# Designing a minibinder for the ARID domain of High mobility group B protein 15

The binder covers a patch of helices and loops on the ARID domain of Arabidopsis thaliana High mobility group B protein 15. This surface mixes small polar side chains, aromatic rings and positive charges.

Target sequence: VADPRLFMTSLERLHSLLGTKFMVPIIGGRDLDLHKLFVEVTSRGGINKILNERRWKEVTATFVFPPTATNASYVLRKYYFSLLNNYEQIYF

Starting binder, 67 residues in three helices: SNREKRLERRIEEAIELEEEYAEELMNDPELRRYQAELKEADENMDDRAQLRLLEEFIRIVRKKEQQ

In silico complex, binder last:
Amino acid sequence: VADPRLFMTSLERLHSLLGTKFMVPIIGGRDLDLHKLFVEVTSRGGINKILNERRWKEVTATFVFPPTATNASYVLRKYYFSLLNNYEQIYF
Amino acid sequence: SNREKRLERRIEEAIELEEEYAEELMNDPELRRYQAELKEADENMDDRAQLRLLEEFIRIVRKKEQQ
């Protein structure tokens, strides 16, 4: 989990086992750092806790987006739920 | 819900426009002001405001596109 390569390998294997689609999203012309996103969320107690306590802005603030990317909060939340939520439930 | 699906479609549409017209958006103060309001609504998770602002933003970009 702490090693980004091991994290990505185990994440891909989980998606394969579940039959769910996996691809690394591109936001603002850059690959989304899924390991960073997972760490920032789990270090704060997990996605459900963050949303209940209205702390999502703390997570999104750790990312740098182009000035023209105006939907980053929604996009990060959507990708977390589609790509990382099952992984969180199983391994966190 | 119908609102959630409409919001998703409008966000996808806005992302496409932002990617296509990145330079123009950075150089247009009117569009930059709308983007600031959209960013705040997005960060506050205010779906109704976000949808309303997205529809306005998309309409304005499309209108300028035709010029």

All structures and effects on binding described here come from computation, and none has been measured. Each variant alters the best design so far and is compared with it. Its substitutions carry forward only if it is predicted to bind better.

## 1. I11L

Ile11, in the binder's first helix, rests against target Asn71 and Tyr74. What happens when its isomer leucine takes over?

Prediction: The variant is predicted to bind far worse. No reliable bound arrangement emerges, so its contacts are unknown. The site may prefer a side chain that branches next to the backbone, as isoleucine does.

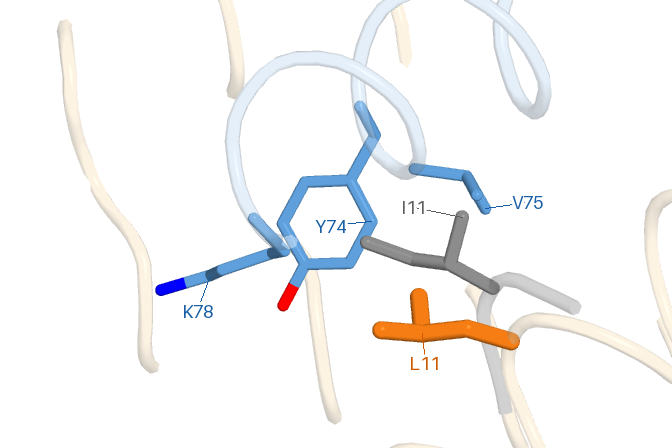
I11L near target Tyr74, Val75 and Lys78, with the old binder overlaid on the new pose, the old side chain gray, the new one orange and target residues blue. Each close-up shows one of several predicted models, with close polar atoms joined by dashes; a bond that most other predictions lack is treated as absent in the text.

## 2. E18Q

Glu18, also in the binder's first helix, hydrogen-bonds to target Thr70. How does a neutral amide compare?

Prediction: E18Q is predicted to strengthen binding and is kept. Gln18 hydrogen-bonds to target Asn71 instead, while binder Glu12 and Ile15 gain contact with target Tyr74. An amide can both donate and accept hydrogen bonds, which may suit this uncharged polar loop.

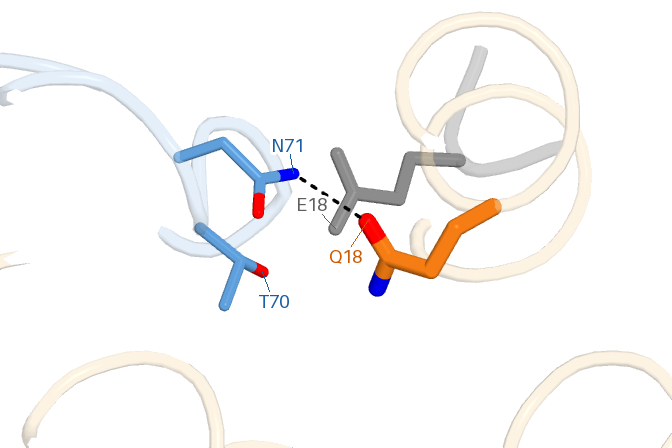
E18Q in overlay, beside target Thr70 and Asn71.

## 3. L38I + N44D

In the binder's second helix, Leu38 lies against target Thr70, and Asn44 has no lasting target contact. What follows from changing both?

Prediction: The calculation favors the pair, and both carry forward. Ile38 still meets target Thr70, and Asp44 forms a salt bridge with target Lys57. An acid plausibly suits this basic region, but neither substitution is tested alone.

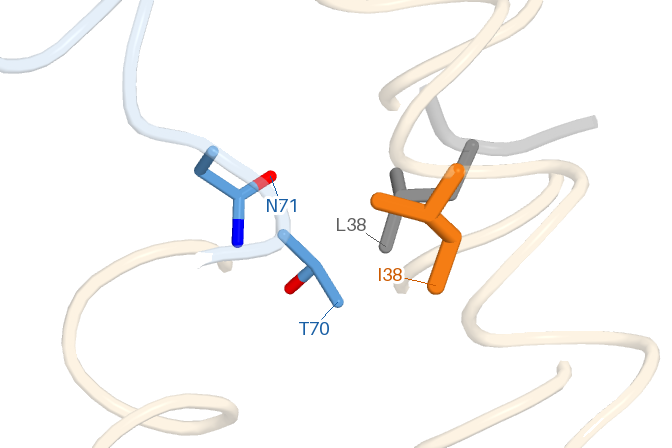
L38I beside target Thr70 and Asn71.

## 4. V61A

Val61, in the binder's third helix, makes no consistent contact with the target. Does shortening it matter?

Prediction: This variant is expected to be a stronger binder and becomes the best design so far. Ala61 is also clear of the target, but binder Glu12 gains a hydrogen bond to target Tyr74 as first-helix contacts rearrange. No direct contact explains the result; the helices may settle differently.

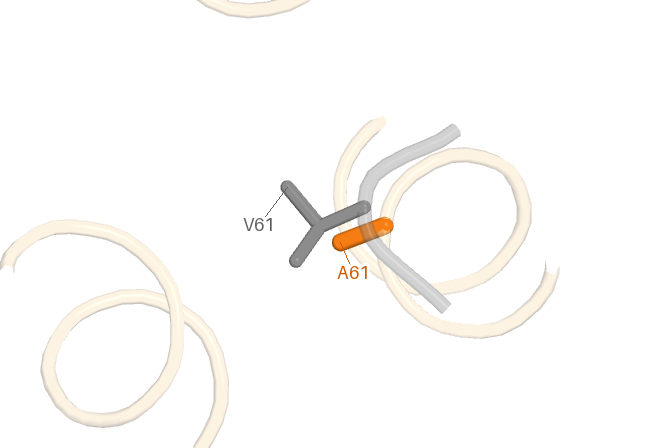
V61A, with no target residue close enough to draw.

## 5. A14V

Binder Ala14 sits in the first helix without engaging the target. What does extra bulk do here?

Prediction: Predicted binding is essentially unchanged, so alanine stays. Val14 also lacks a stable target contact, which probably explains the tolerance.

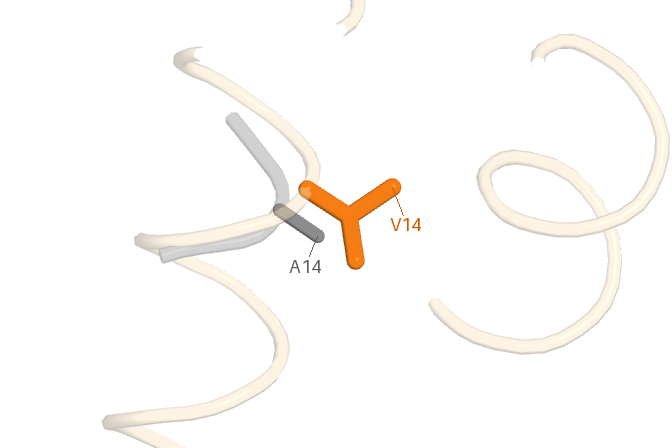
A14V, with no target residue nearby.

## 6. I11V

Binder Ile11 now leans on target Tyr74. How does valine, one carbon smaller, fare?

Prediction: The variant is expected to bind about equally well, and Ile11 remains. Val11 still reaches target Tyr74. Unlike leucine, valine shares isoleucine's branching next to the backbone, which may preserve the fit.

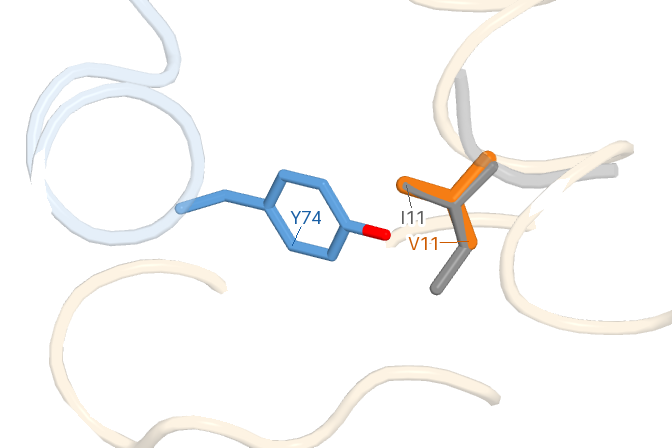
I11V beside target Tyr74.

## 7. I15A

One turn along the helix, binder Ile15 contacts both Asn71 and Tyr74 of the target. What if it is trimmed to alanine?

Prediction: I15A is predicted to weaken binding greatly. Ala15 keeps target Asn71 but loses Tyr74, and the binder shifts, also separating its Ile11 from that ring. A large nonpolar side chain here probably seats the first helix.

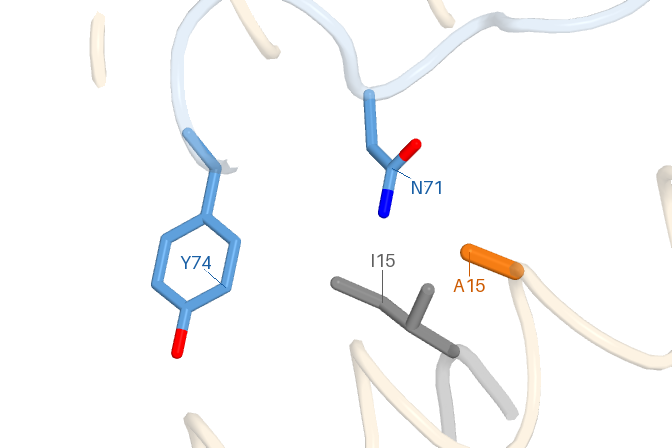
I15A beside target Asn71 and Tyr74.

## 8. K39T

Lys39, in the binder's second helix, only grazes target Thr70. What is the effect of a short, uncharged replacement?

Prediction: The calculation has no clear preference, so lysine stays. Thr39 makes no persistent target contact, suggesting that this position contributes little.

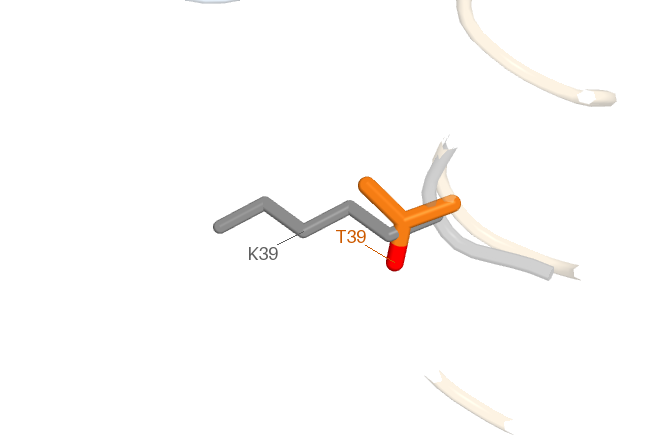
K39T in overlay, with no target residue within drawing range.

## 9. I11V + A14V

Binder Ile11 touches target Tyr74, while binder Ala14 has no target partner. How do the two valines behave together?

Prediction: Together they are predicted to bind worse, although each alone is about neutral. Val11 meets target Asn71 and Tyr74, and Val14 brushes Asn71. Binder Glu8 loses its salt bridge to target Lys78, and binder Glu12 leaves Tyr74. Two small packing changes may add up to displace these neighbors.

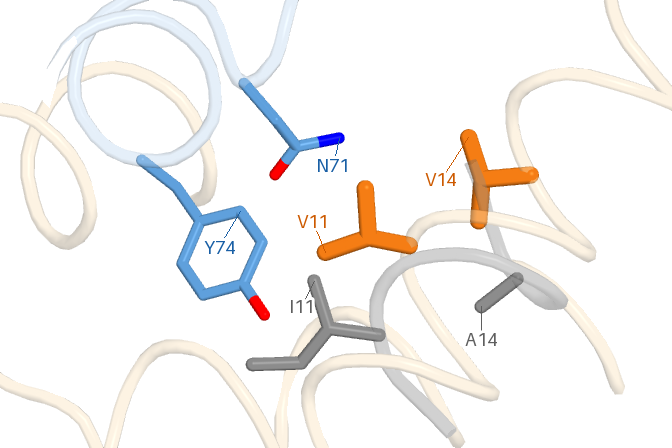
I11V + A14V in overlay, near target Asn71 and Tyr74.

## 10. I11E + L54Q

Binder Ile11 sits against target Tyr74, and Leu54, in the binder's third helix, lightly touches target Asn71. What if both become polar?

Prediction: A much weaker binder is expected. Glu11 still contacts target Tyr74 and Gln54 hydrogen-bonds to target Asn71, but salt bridges to target Arg77 and Lys78 disappear. Partly burying polar groups may cost more than the new bond repays, though the two effects cannot be separated.

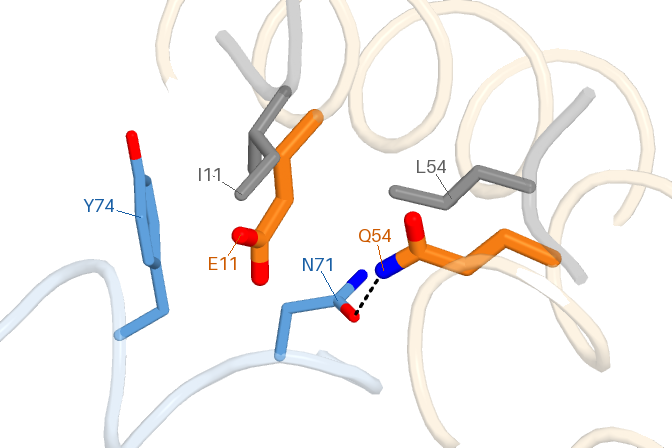
I11E + L54Q beside target Asn71 and Tyr74.

## 11. M45Q

Met45, in a binder loop, nestles among target Leu51, Trp56 and Arg77. How does glutamine compare?

Prediction: Binding is predicted to stay much the same, and Met45 is retained. Gln45 lies against target Trp56 and hydrogen-bonds to its backbone, perhaps offsetting the lost packing.

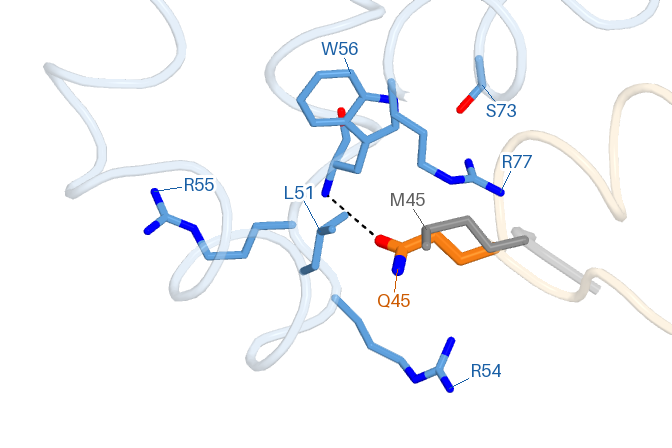
M45Q among target residues including Leu51, Trp56 and Arg77.

## 12. Q35D

Gln35, in the binder's second helix, now makes only glancing contact with target Thr70. What does a shorter, acidic side chain do?

Prediction: Q35D is disfavored by the calculation. Asp35 skims target Pro67 and Thr70, while binder Ile38 loses its hold on Thr70. A negative charge may be poorly suited to this uncharged loop.

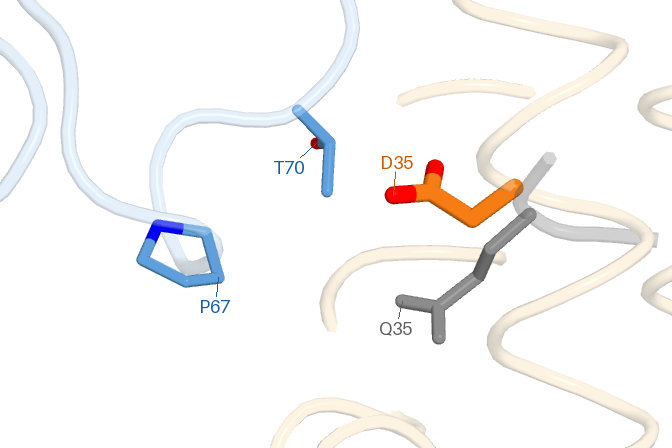
Q35D beside target Pro67 and Thr70.

## 13. E8S

Glu8, in the binder's first helix, forms a salt bridge with target Lys78. What changes with serine?

Prediction: The substitution is predicted to weaken binding. Ser8 hydrogen-bonds to target Tyr74 through both backbone and side chain, but target Lys78 loses its salt bridges to binder positions 8 and 12. The new bonds apparently do not make up for the charge pairing.

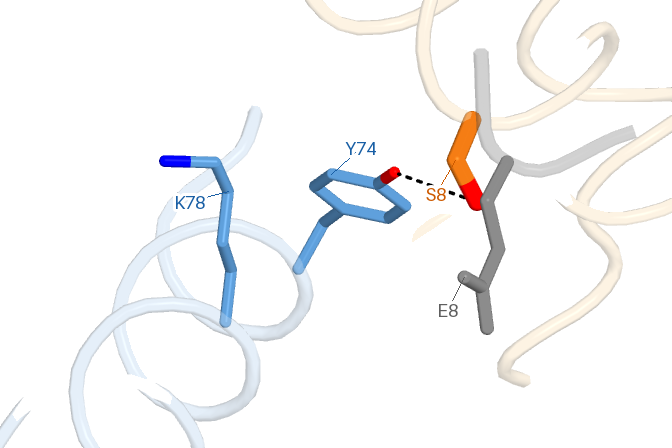
E8S beside target Tyr74 and Lys78.

## 14. L54A + A61V

Binder Leu54 just reaches target Asn71, and binder Ala61 lies away from the target. What comes of shrinking the first and restoring valine at the second?

Prediction: The calculation strongly disfavors this pair. Neither new residue holds a target contact, and other binder residues lose contacts with target Leu51, Thr70 and Lys78. Reversing a favored substitution probably contributes, and Leu54 may support the binder's core, but their shares are unknown.

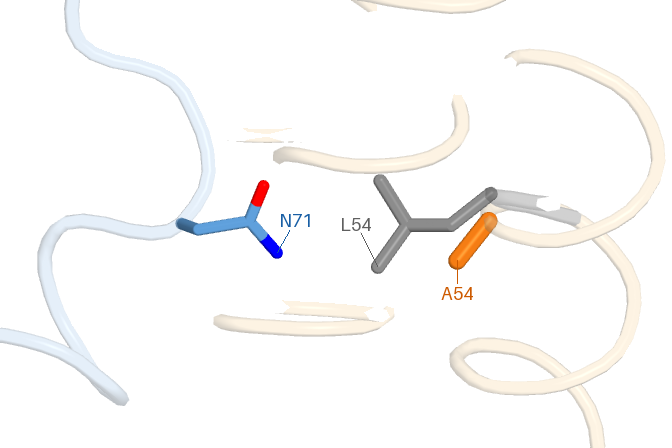
L54A near target Asn71.

## 15. I11V + D47E

Binder Ile11 contacts target Tyr74, and Asp47, in the binder's third helix, forms a salt bridge with target Arg77. What if one shortens and the other lengthens?

Prediction: Little change in binding is expected, and neither is adopted. Val11 meets target Asn71 and Tyr74, while Glu47 keeps the salt bridge. The flexible arginine seems to accommodate either acid.

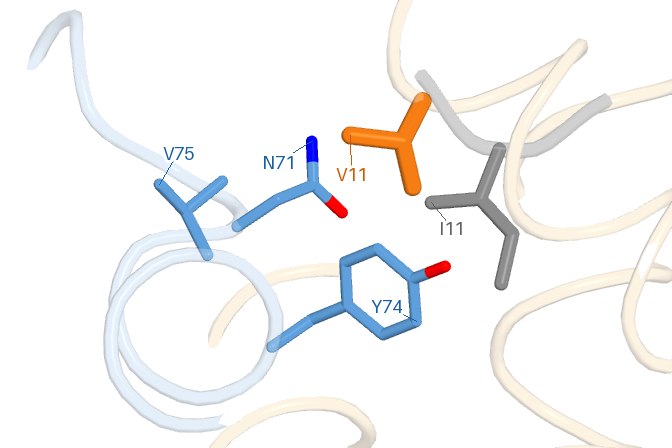
I11V in overlay, near target Asn71, Tyr74 and Val75.

## 16. M45A

Binder Met45 spans target Leu51, Trp56 and Arg77. How does alanine fare in its place?

Prediction: This variant is predicted to bind worse. Ala45 retains only a faint contact with target Arg77. Since glutamine is tolerated, reach probably matters more here than strictly nonpolar character.

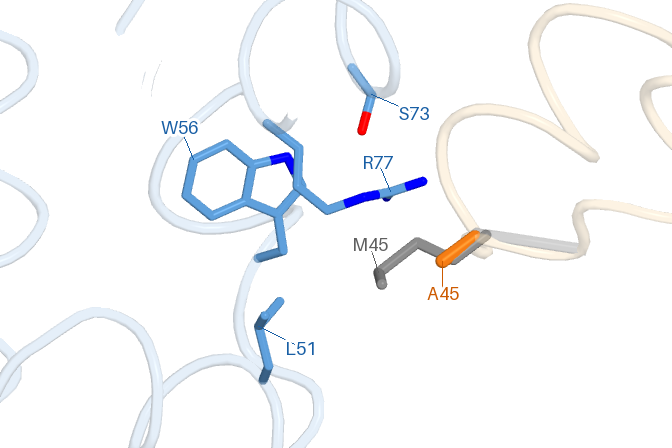
M45A near target Leu51, Trp56, Ser73 and Arg77.

## 17. I11V + I15E

Binder Ile11 and Ile15 both rest on target Tyr74, and Ile15 also meets target Asn71. What do valine and glutamate do here?

Prediction: The result is expected to be a weaker binder. Val11 contacts target Asn71 and Tyr74, but Glu15 leaves the ring and merely brushes target Asn71 and Val75. Because I11V alone is about neutral, I15E is the likelier cause, although the two may interact.

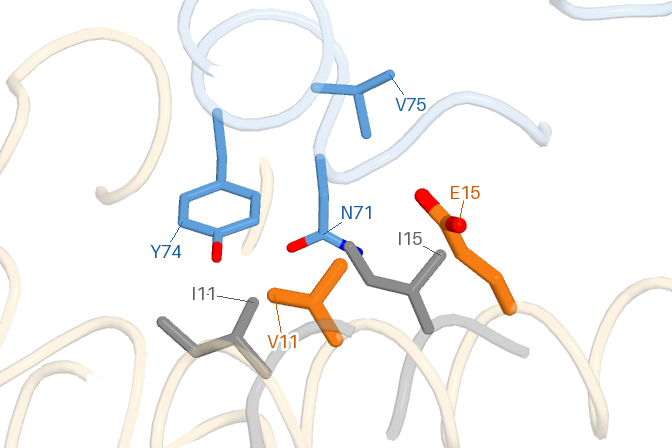
I11V + I15E in overlay, near target Asn71, Tyr74 and Val75.

## What this target wants from a binder

The best design overall is variant 4, carrying E18Q + L38I + N44D + V61A. It is predicted to bind far better than the start, with moderate confidence in the modelled interface.

Final sequence: SNREKRLERRIEEAIELQEEYAEELMNDPELRRYQAEIKEADEDMDDRAQLRLLEEFIRIARKKEQQ

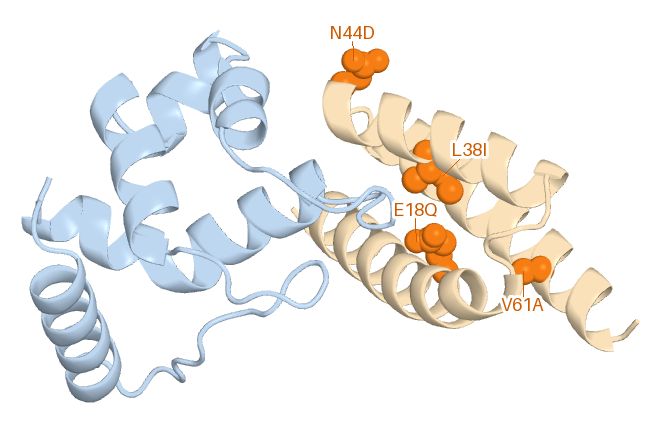
The final complex, with the target pale blue, the binder pale orange and side chains that differ from the start as orange spheres.

Around target Tyr74, the predictions favor branched nonpolar binder residues: isoleucine at 15, and isoleucine or valine at 11. At the target's polar loop, they favor binder Gln18 over glutamate. It joins binder Gln50 in hydrogen-bonding to target Asn71, while binder Ile38 covers target Thr70.

The favored design meets positive charges with acids, pairing binder Glu8 and Glu12 with target Lys78, and binder Asp47 with target Arg77. Binder Asp44 ends up using its backbone to hydrogen-bond to target Arg54. Binder Asp42 bonds to the target backbone from Ala72 to Tyr74, although no variant tests its importance. Binder position 45 calls for a long side chain, methionine or glutamine, that reaches target Trp56.

In the binder, the predictions argue against leucine at 11, alanine at 15 or 45, serine at 8 and aspartate at 35. They also disfavor the tested pairs that put a charge at 11 or 15 or replace Leu54, as well as valines at 11 and 14 together, even though each is tolerated alone.